The target is a pectinesterase inhibitor domain-containing protein from Escallonia.

Target sequence: MAFGNYKSFSLVFLAVAALAFASNDAEAQVNPFCNTATDKALCTSMVNEAKTQKEATVNAISFTLEKAKLMKPMVDGLMGTLPKILSLVSKDSLVQTCNDNYESTVDDLAGAIEDINTGDKFNSVPTKLSAVGLTDCADSLKDFNVVSPLGKLNDEINNYASSCLAVARQITSACKHGYEDFVSCGCFDWPSISVASEP

Starting sequence of the 74-residue minibinder: NEEERKAAIRLLVKRLMKIRRALEAVAKSKGHGSPRQRRKLLSQLRRALKLVRRLTPEEQAKFRRDYREARAKQ

Co-folded model of the target and the binder:
């Protein structure tokens, strides 16, 4: 054989090992701030290499905000996707509902980042994050028996927002269960103060 | 059709109730609310009211009854 059996086997084993090694590296790293997230791999990519709770939360929200901004062309184009059988009043009302819902979602994400950066007090960040999503838009389209062109994108935004909330609240859970003690996770800086200050 | 008309009125009532609650919250902040937020809400209100005026007289009457009932439950 032109390549020889030893060389052929070595190349195959190296290729398989390289693929396995790359996959393991990508999957093995769960950021501690993502311990309670439903999608830990996604959450870990969202927080990037954040070292503090505050940084991790801002990174996750910023990721979500950038993804939400990519939805704008679909929201802007909603009118052209609506069934022709719907009246113009119905179509205008659906478009206005979805535009207002999109705008509030973007404003809540940006406002949450601002609240974190200014050191604003409790409930503002979780409250804004809990309001994120195109739920009003989706419900309105369903009431008109319209298959939403935004459904998959809204599911993605909801998933991202869920990770943002998990990161914003994870410190209490992680410090409660883990040896990765308050020092290593920064548990008593930002989220402990927010939780302790809640009534 | 009838189901579409019901959905359109229901959506307008829901939207107007949400906008009015938000405006009331801004007013209760006694000037601490964002002027930008207030302008945005008023713009949303005007657009929604324009849609109500495009309804038939019978639909507008139903809208007013349903809105009044929703306000009373608030």
């Amino acid at each position: 054989m032109a390549f020889g059996n030893y060389k052929s086997f070595s190349l195959v084993f190296l290729a398989v090992a390289a693929l396995a090694f790359a996959s393991n590296d990508a999957e093995a790293q769960v950021n501690p701030f993502c311990n309670t997230a439903t999608d830990k791999a996604l959450c870990t990519s969202m927080v990037n290499e954040a070292k503090t709770q505050k940084e991790a939360t801002v990174n996750a929200i910023s990721f979500t905000l950038e993804k939400a901004k990519l939805m704008k062309p679909m929201v802007d184009g909603l009118m052209g996707t609506l069934p022709k059988i719907l009246s113009l009043v119905s179509k205008d009302s659906l478009v206005q509902t979805c535009n207002d819902n999109y705008e509030s979602t973007v404003d809540d994400l940006a406002g949450a980042i601002e609240d974190i950066n200014t050191g604003d007090k409790f409930n503002s960040v979780p409250t804004k994050l809990s309001a994120v999503g195109l739920t009003d838009c989706a419900d309105s389209l369903k009431d008109f028996n319209v298959v939403s062109p935004l459904g998959k994108l809204n599911d993605e935004i909801n998933n991202y927002a869920s990770s943002c909330l998990a990161v914003a609240r994870q410190i209490t859970s992680a410090c409660k269960h883990g040896y990765e003690d308050f020092v290593s996770c920064g548990c008593f800086d930002w989220p402990s103060i927010s939780v302790a200050s809640e009534p | 059709n009838e189901e579409e008309r019901k959905a359109a009125i229901r959506l307008l009532v829901k939207r107007l109730m949400k906008i009015r609650r938000a405006l009331e919250a801004v007013a209760k902040s006694k000037g601490h609310g964002s002027p930008r937020q207030r302008r945005k809400l008023l713009s949303q209100l005007r657009r929604a009211l324009k849609l109500v005026r495009r309804l038939t007289p019978e639909e507008q009457a139903k809208f007013r009854r349903d809105y009044r009932e929703a306000r009373a439950k608030q």

All structures and binding outcomes here come from computation, not from measurement.

Round 1 makes the substitution Q44N in the binder's second helix, and predicted binding is reduced. Asn44 rests against the target's Asp100, as Gln44 does, but the binder shifts on the target. Asparagine carries the same amide on a side chain one carbon shorter, so the lost reach may be responsible. The starting design is retained.

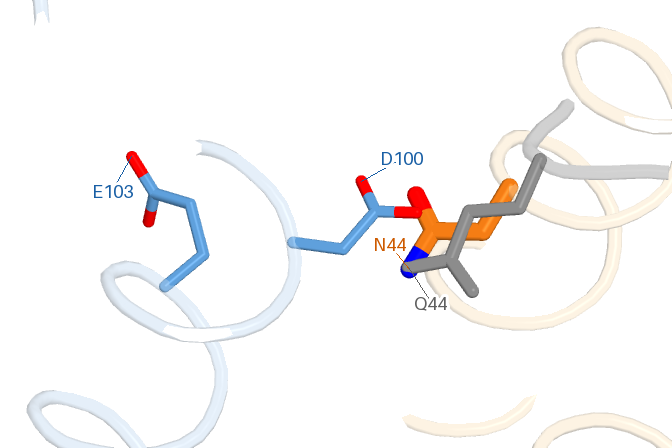
Q44N near target Asp100 and Glu103, with the old side chain in gray, the new one in orange and target residues in blue. Only one of the repeated predictions is pictured each time, with dashes for its possible hydrogen bonds; the text follows the consensus of the predictions, so the two can differ.

For round 2, consider R15L in the first helix. Relative to the starting design, predicted affinity is sharply lowered. Arg15 lies against the target's Gln96, hydrogen-bonds to it and forms a salt bridge with Asp100. A leucine side chain can make neither polar interaction, which may explain why the variant cannot be placed reliably on the target. Arg15 stays.

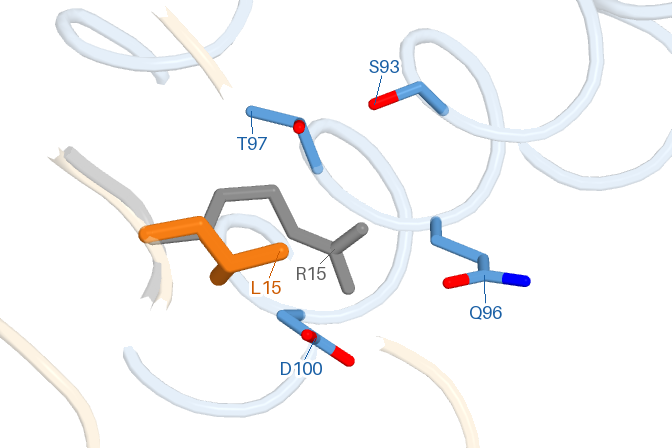
R15L, overlaid on the earlier pose, with target Ser93, Gln96, Thr97 and Asp100.

Round 3 sets A8V, in the first helix, against the starting design, and the advantage in predicted binding goes to the variant. Ala8 only grazes the target's Ser90 and Phe144, whereas Val8 packs against both, its extra methyl groups probably filling a small gap. The binder's Arg15 also gains contact with target Thr97. A8V is carried forward.

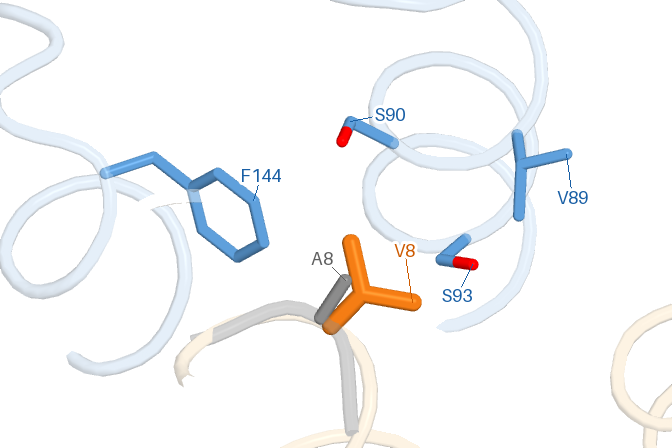
A8V among target Val89, Ser90, Ser93 and Phe144.

If E4Q, L11F, R15N and L51F are applied together, as in round 4, binding is expected to go down steeply. No dependable pose emerges. In the first helix, Glu4 had hydrogen-bonded to the target's Ser87 and Ser90, Leu11 had nestled against a patch including Leu94 and Phe144, and Arg15 had paired with Asp100. Leu51, in the second helix, had lain against target Asp92, Ser93 and Gln96. Lost charges and bulky rings could both contribute, and the set is discarded.

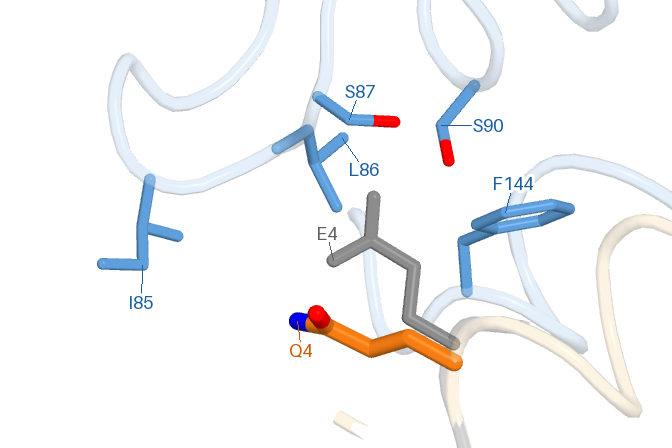
E4Q, overlaid on the earlier pose, with target Leu86, Ser87, Ser90 and Phe144.

Carrying the loop substitution L55I in round 5, the binder is predicted to bind about as well as the best design so far. Both side chains only brush the target's Val89, so moving the branch point apparently matters little at this edge of the interface. Leu55 is kept.

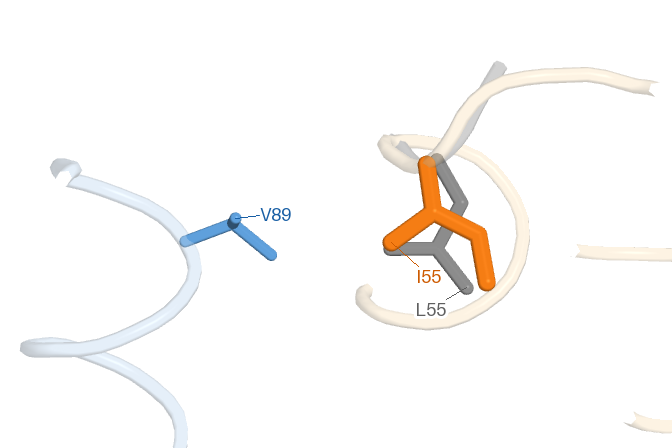
L55I beside target Val89.

After E4D, L12P, Q44H and L51F in round 6, predicted binding is greatly reduced. The variant has no reliable placement, so its contacts are unknown. Aspartate may be too short to preserve the bonds from Glu4 to the target's serines, while rings at binder positions 44 and 51 may fit poorly near target Asp100 and Ser93. Leu12 hardly meets the target, but proline there could distort the first helix. These causes cannot be separated, and none of the substitutions is kept.

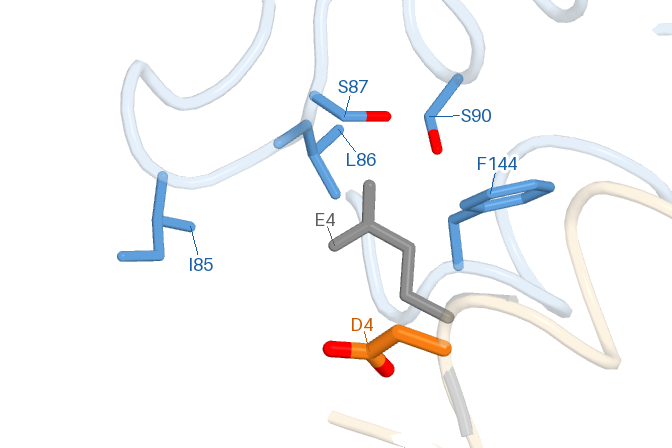
E4D, overlaid on the earlier pose, with target Leu86, Ser87, Ser90 and Phe144.

For round 7, consider K40R in the second helix. Relative to the best design so far, predicted affinity is raised. Arg40 preserves the lysine's salt bridge to target Asp107, adds a hydrogen bond to Ser104 and lies along Glu103, Ser104 and Asp107. Its broad guanidinium group seems well suited to this acidic, polar surface. Elsewhere, the binder's Arg36 pairs with target Asp107 and Glu114, and binder His32 meets target Phe122, although binder Leu11 and Leu51 lose some packing. K40R joins A8V.

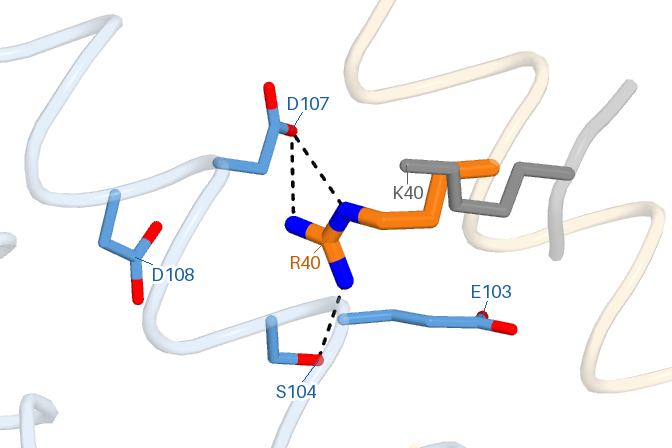
K40R with target Glu103, Ser104, Asp107 and Asp108.

Round 8 compares A7M, R15Y, K18Q and R40N with the best design so far, which holds a large advantage in predicted binding. Methionine adds bulk where Ala7, in the first helix, meets target Phe144. The other substitutions remove the positive charges that paired with the target's Asp100, Asp136 and Asp107, respectively. Poorer charge matching is a plausible reason that no convincing pose is found, though no single substitution can be blamed. The set is dropped.

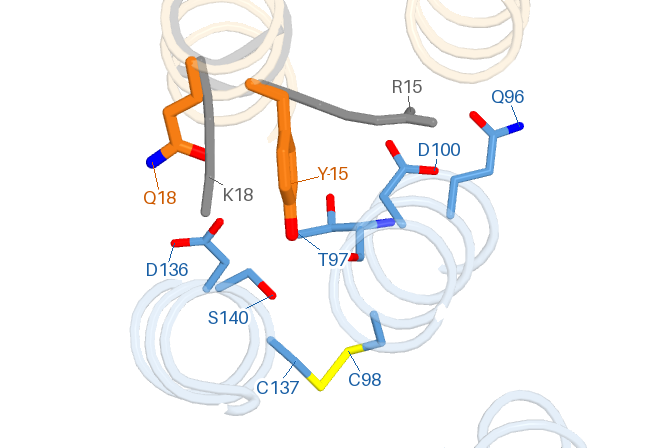
R15Y and K18Q, overlaid on the earlier pose, with target residues including Gln96, Asp100 and Asp136.

If K30W, G31S, G33N and S34A are applied, as in round 9, binding is expected to go up. These positions span a loop and the start of the second helix, and none previously held a lasting contact with the target. Trp30 now leans on target Phe122, and Ser31 hydrogen-bonds to target Asp115, Asp120 and Lys128. Asn33 bonds to the target's Glu114, Asp115, Lys128 and the backbone of Gly111, while Ala34 remains unengaged.

The binder's Gln37 also gains a hydrogen bond to target Asp108, though Glu4 and His32 lose their packing against target Phe144 and Phe122, respectively. The extended interface probably explains the gain, but the credit belongs to the group, and all four are carried forward.

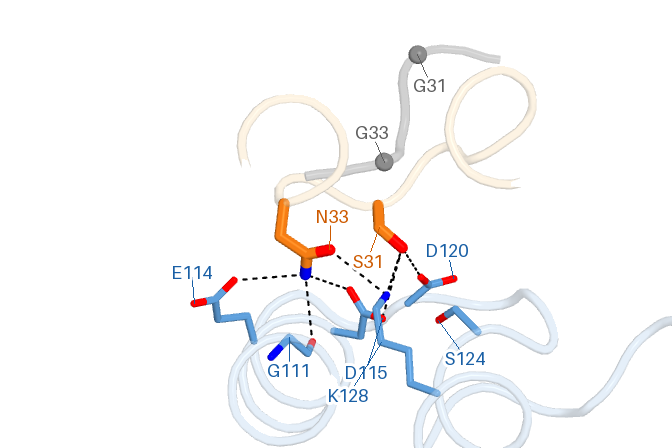
G33N and G31S, with the old binder overlaid on the new pose, near target Gly111, Glu114, Asp115, Asp120 and Lys128.

Carrying K18I, N33Q, Y67L and K73A in round 10, the design is predicted to be a far weaker binder than the best so far. Ile18 still touches target Asp136 but cannot form the lysine's salt bridge. The longer Gln33 retains only the bond to target Lys128, the pose moves, and binder Ser31 loses its bonds to Asp115 and Lys128. Positions 67 and 73, in the third helix, have no stable target contact before or after, so the first two substitutions are the likelier causes. All are rejected.

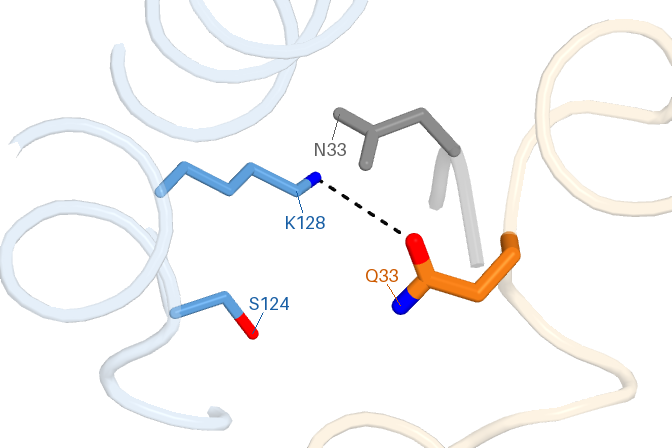
N33Q, with the old binder overlaid on the new pose, near target Ser124 and Lys128.

After V8L in round 11, modelled binding is essentially unchanged. Leu8 sits against the target's Val89 instead of Ser90 and Phe144. Meanwhile, the binder's Glu4 and Leu11 regain contact with Phe144, and its Arg54 meets Val89. The gains and losses appear to balance, and Val8 stays.

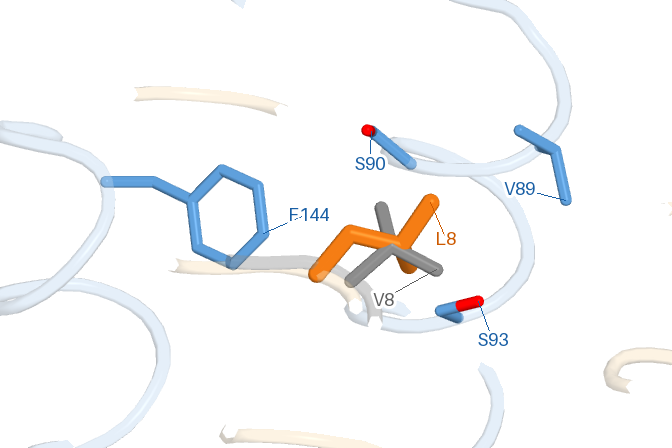
V8L among target Val89, Ser90, Ser93 and Phe144.

For round 12, consider V8Y, S31R, Q44Y and R47S. Relative to the best design so far, predicted affinity is greatly lowered. Tyr8 lies against target Val89 and Ser93 in an altered pose, and Arg31 loses the serine's hydrogen bonds. In the second helix, Gln44 had bonded to target Asp100, Glu103 and Ser104, and Arg47 had formed salt bridges with Asp100 and Glu103, but neither replacement stays in contact. Binder Arg15 also loses its bridge to Asp100. New contacts with target Asp143 apparently cannot offset so much polar loss, and the set is discarded.

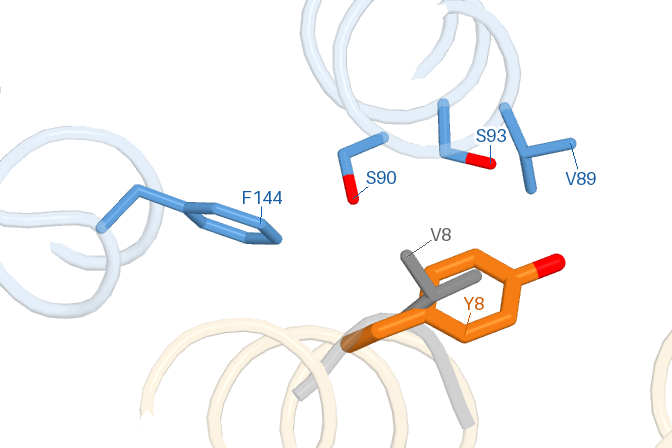
V8Y among target Val89, Ser90, Ser93 and Phe144.

Round 13 sets L11T, R15Q, R40Y and R54V against the best design so far, and predicted binding heavily favors the existing design. The replaced arginines had paired with the target's Asp100, Asp107 and Asp92, while threonine offers less nonpolar surface than Leu11 to target Leu94. Losing both charge and packing may be why the variant finds no credible pose. Nothing is carried forward.

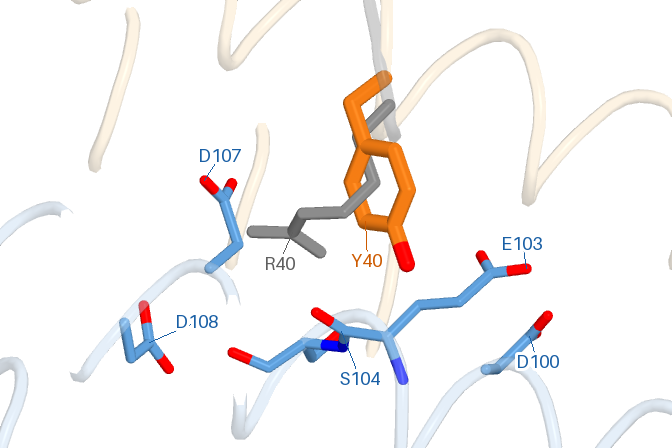
R40Y, overlaid on the earlier pose, with target Asp100, Glu103, Ser104, Asp107 and Asp108.

If L11V, S31Q, R40H and L51E are applied, as in round 14, binding is expected to fall sharply. With the pose uncertain, only the earlier contacts offer clues. Valine shortens a packing side chain, glutamine may be too long for the Ser31 network, and mostly neutral histidine is a poor salt-bridge partner for target Asp107. Glu51 would also bring negative charge close to target Asp92. Any of these could contribute, and the variant is set aside.

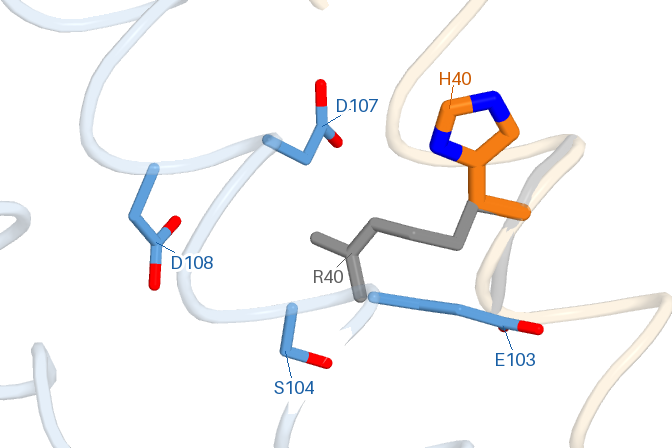
R40H, overlaid on the earlier pose, with target Glu103, Ser104, Asp107 and Asp108.

Carrying R47Q in round 15, the binder is predicted to bind much like the best design so far. The salt bridges to target Asp100 and Glu103 disappear, Gln47 only skims Gln96 and Asp100, and binder Gln44 loses some hydrogen bonding. The contacts do not explain why this costs so little. Arg47 is retained.

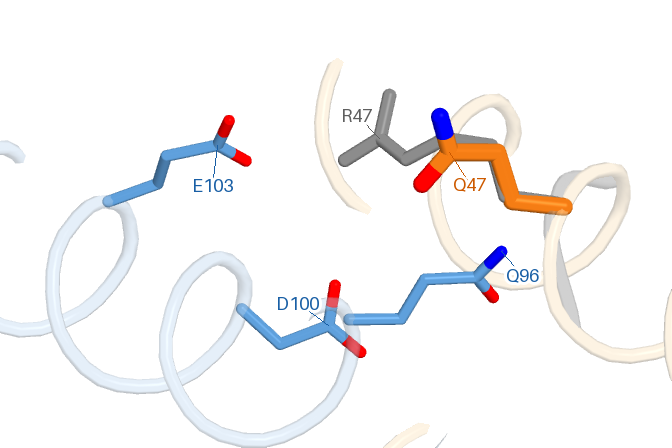
R47Q near target Gln96, Asp100 and Glu103.

After the loop substitution W30R in round 16, computed binding is about the same. Arg30 rests on target Phe122 as the tryptophan does, and binder Ser31 gains a hydrogen bond to target Ser124. Arginine's long chain and flat end can plausibly stand in for a ring here. Trp30 remains.

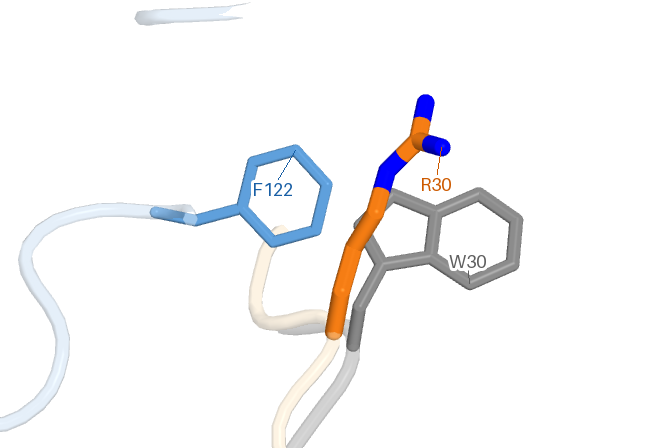
W30R beside target Phe122.

The best design overall is the one from round 9. It carries A8V, K30W, G31S, G33N, S34A and K40R, has a confidently modelled interface, and is predicted to bind far better than the starting design.

Final sequence: NEEERKAVIRLLVKRLMKIRRALEAVAKSWSHNAPRQRRRLLSQLRRALKLVRRLTPEEQAKFRRDYREARAKQ

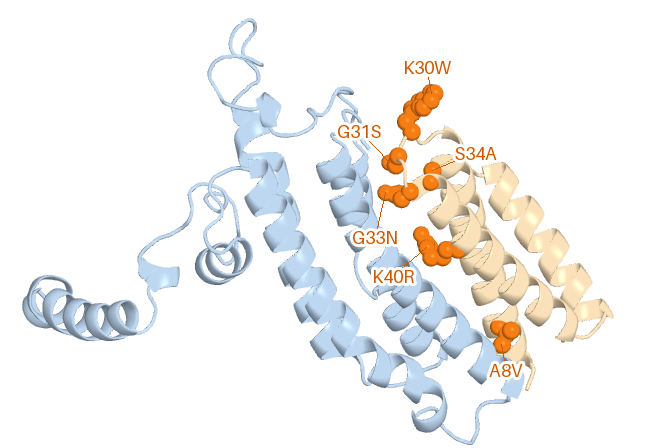
The final complex, with the target in pale blue, the binder in pale orange and side chains that differ from the start as orange spheres.

The predictions favor a binder that meets this target's acidic surface with positive side chains. The clearest cases are arginine at binder position 15, facing Asp100, and at position 40, facing Asp107. The binder's Lys14, Lys18, Arg36 and Arg54 add salt bridges whose individual worth is untested, while position 47 tolerates glutamine. At position 44, glutamine is preferred to the shorter asparagine.

Around the target's Ser90, Ser93 and Phe144, the favored binder has small to medium aliphatic residues: Ala7, valine or leucine at position 8, Leu11 and Leu51, with Glu4 supplying hydrogen bonds nearby. Near target Asp115 and Lys128, it has the short polar Ser31 and Asn33, supported as part of a group, and either tryptophan or arginine at position 30 covers target Phe122.

The predictions disfavor leucine at position 15, along with combinations that strip away positive charges, enlarge the short hydrogen-bonding residues, put rings at closely packed positions or introduce proline into the first helix.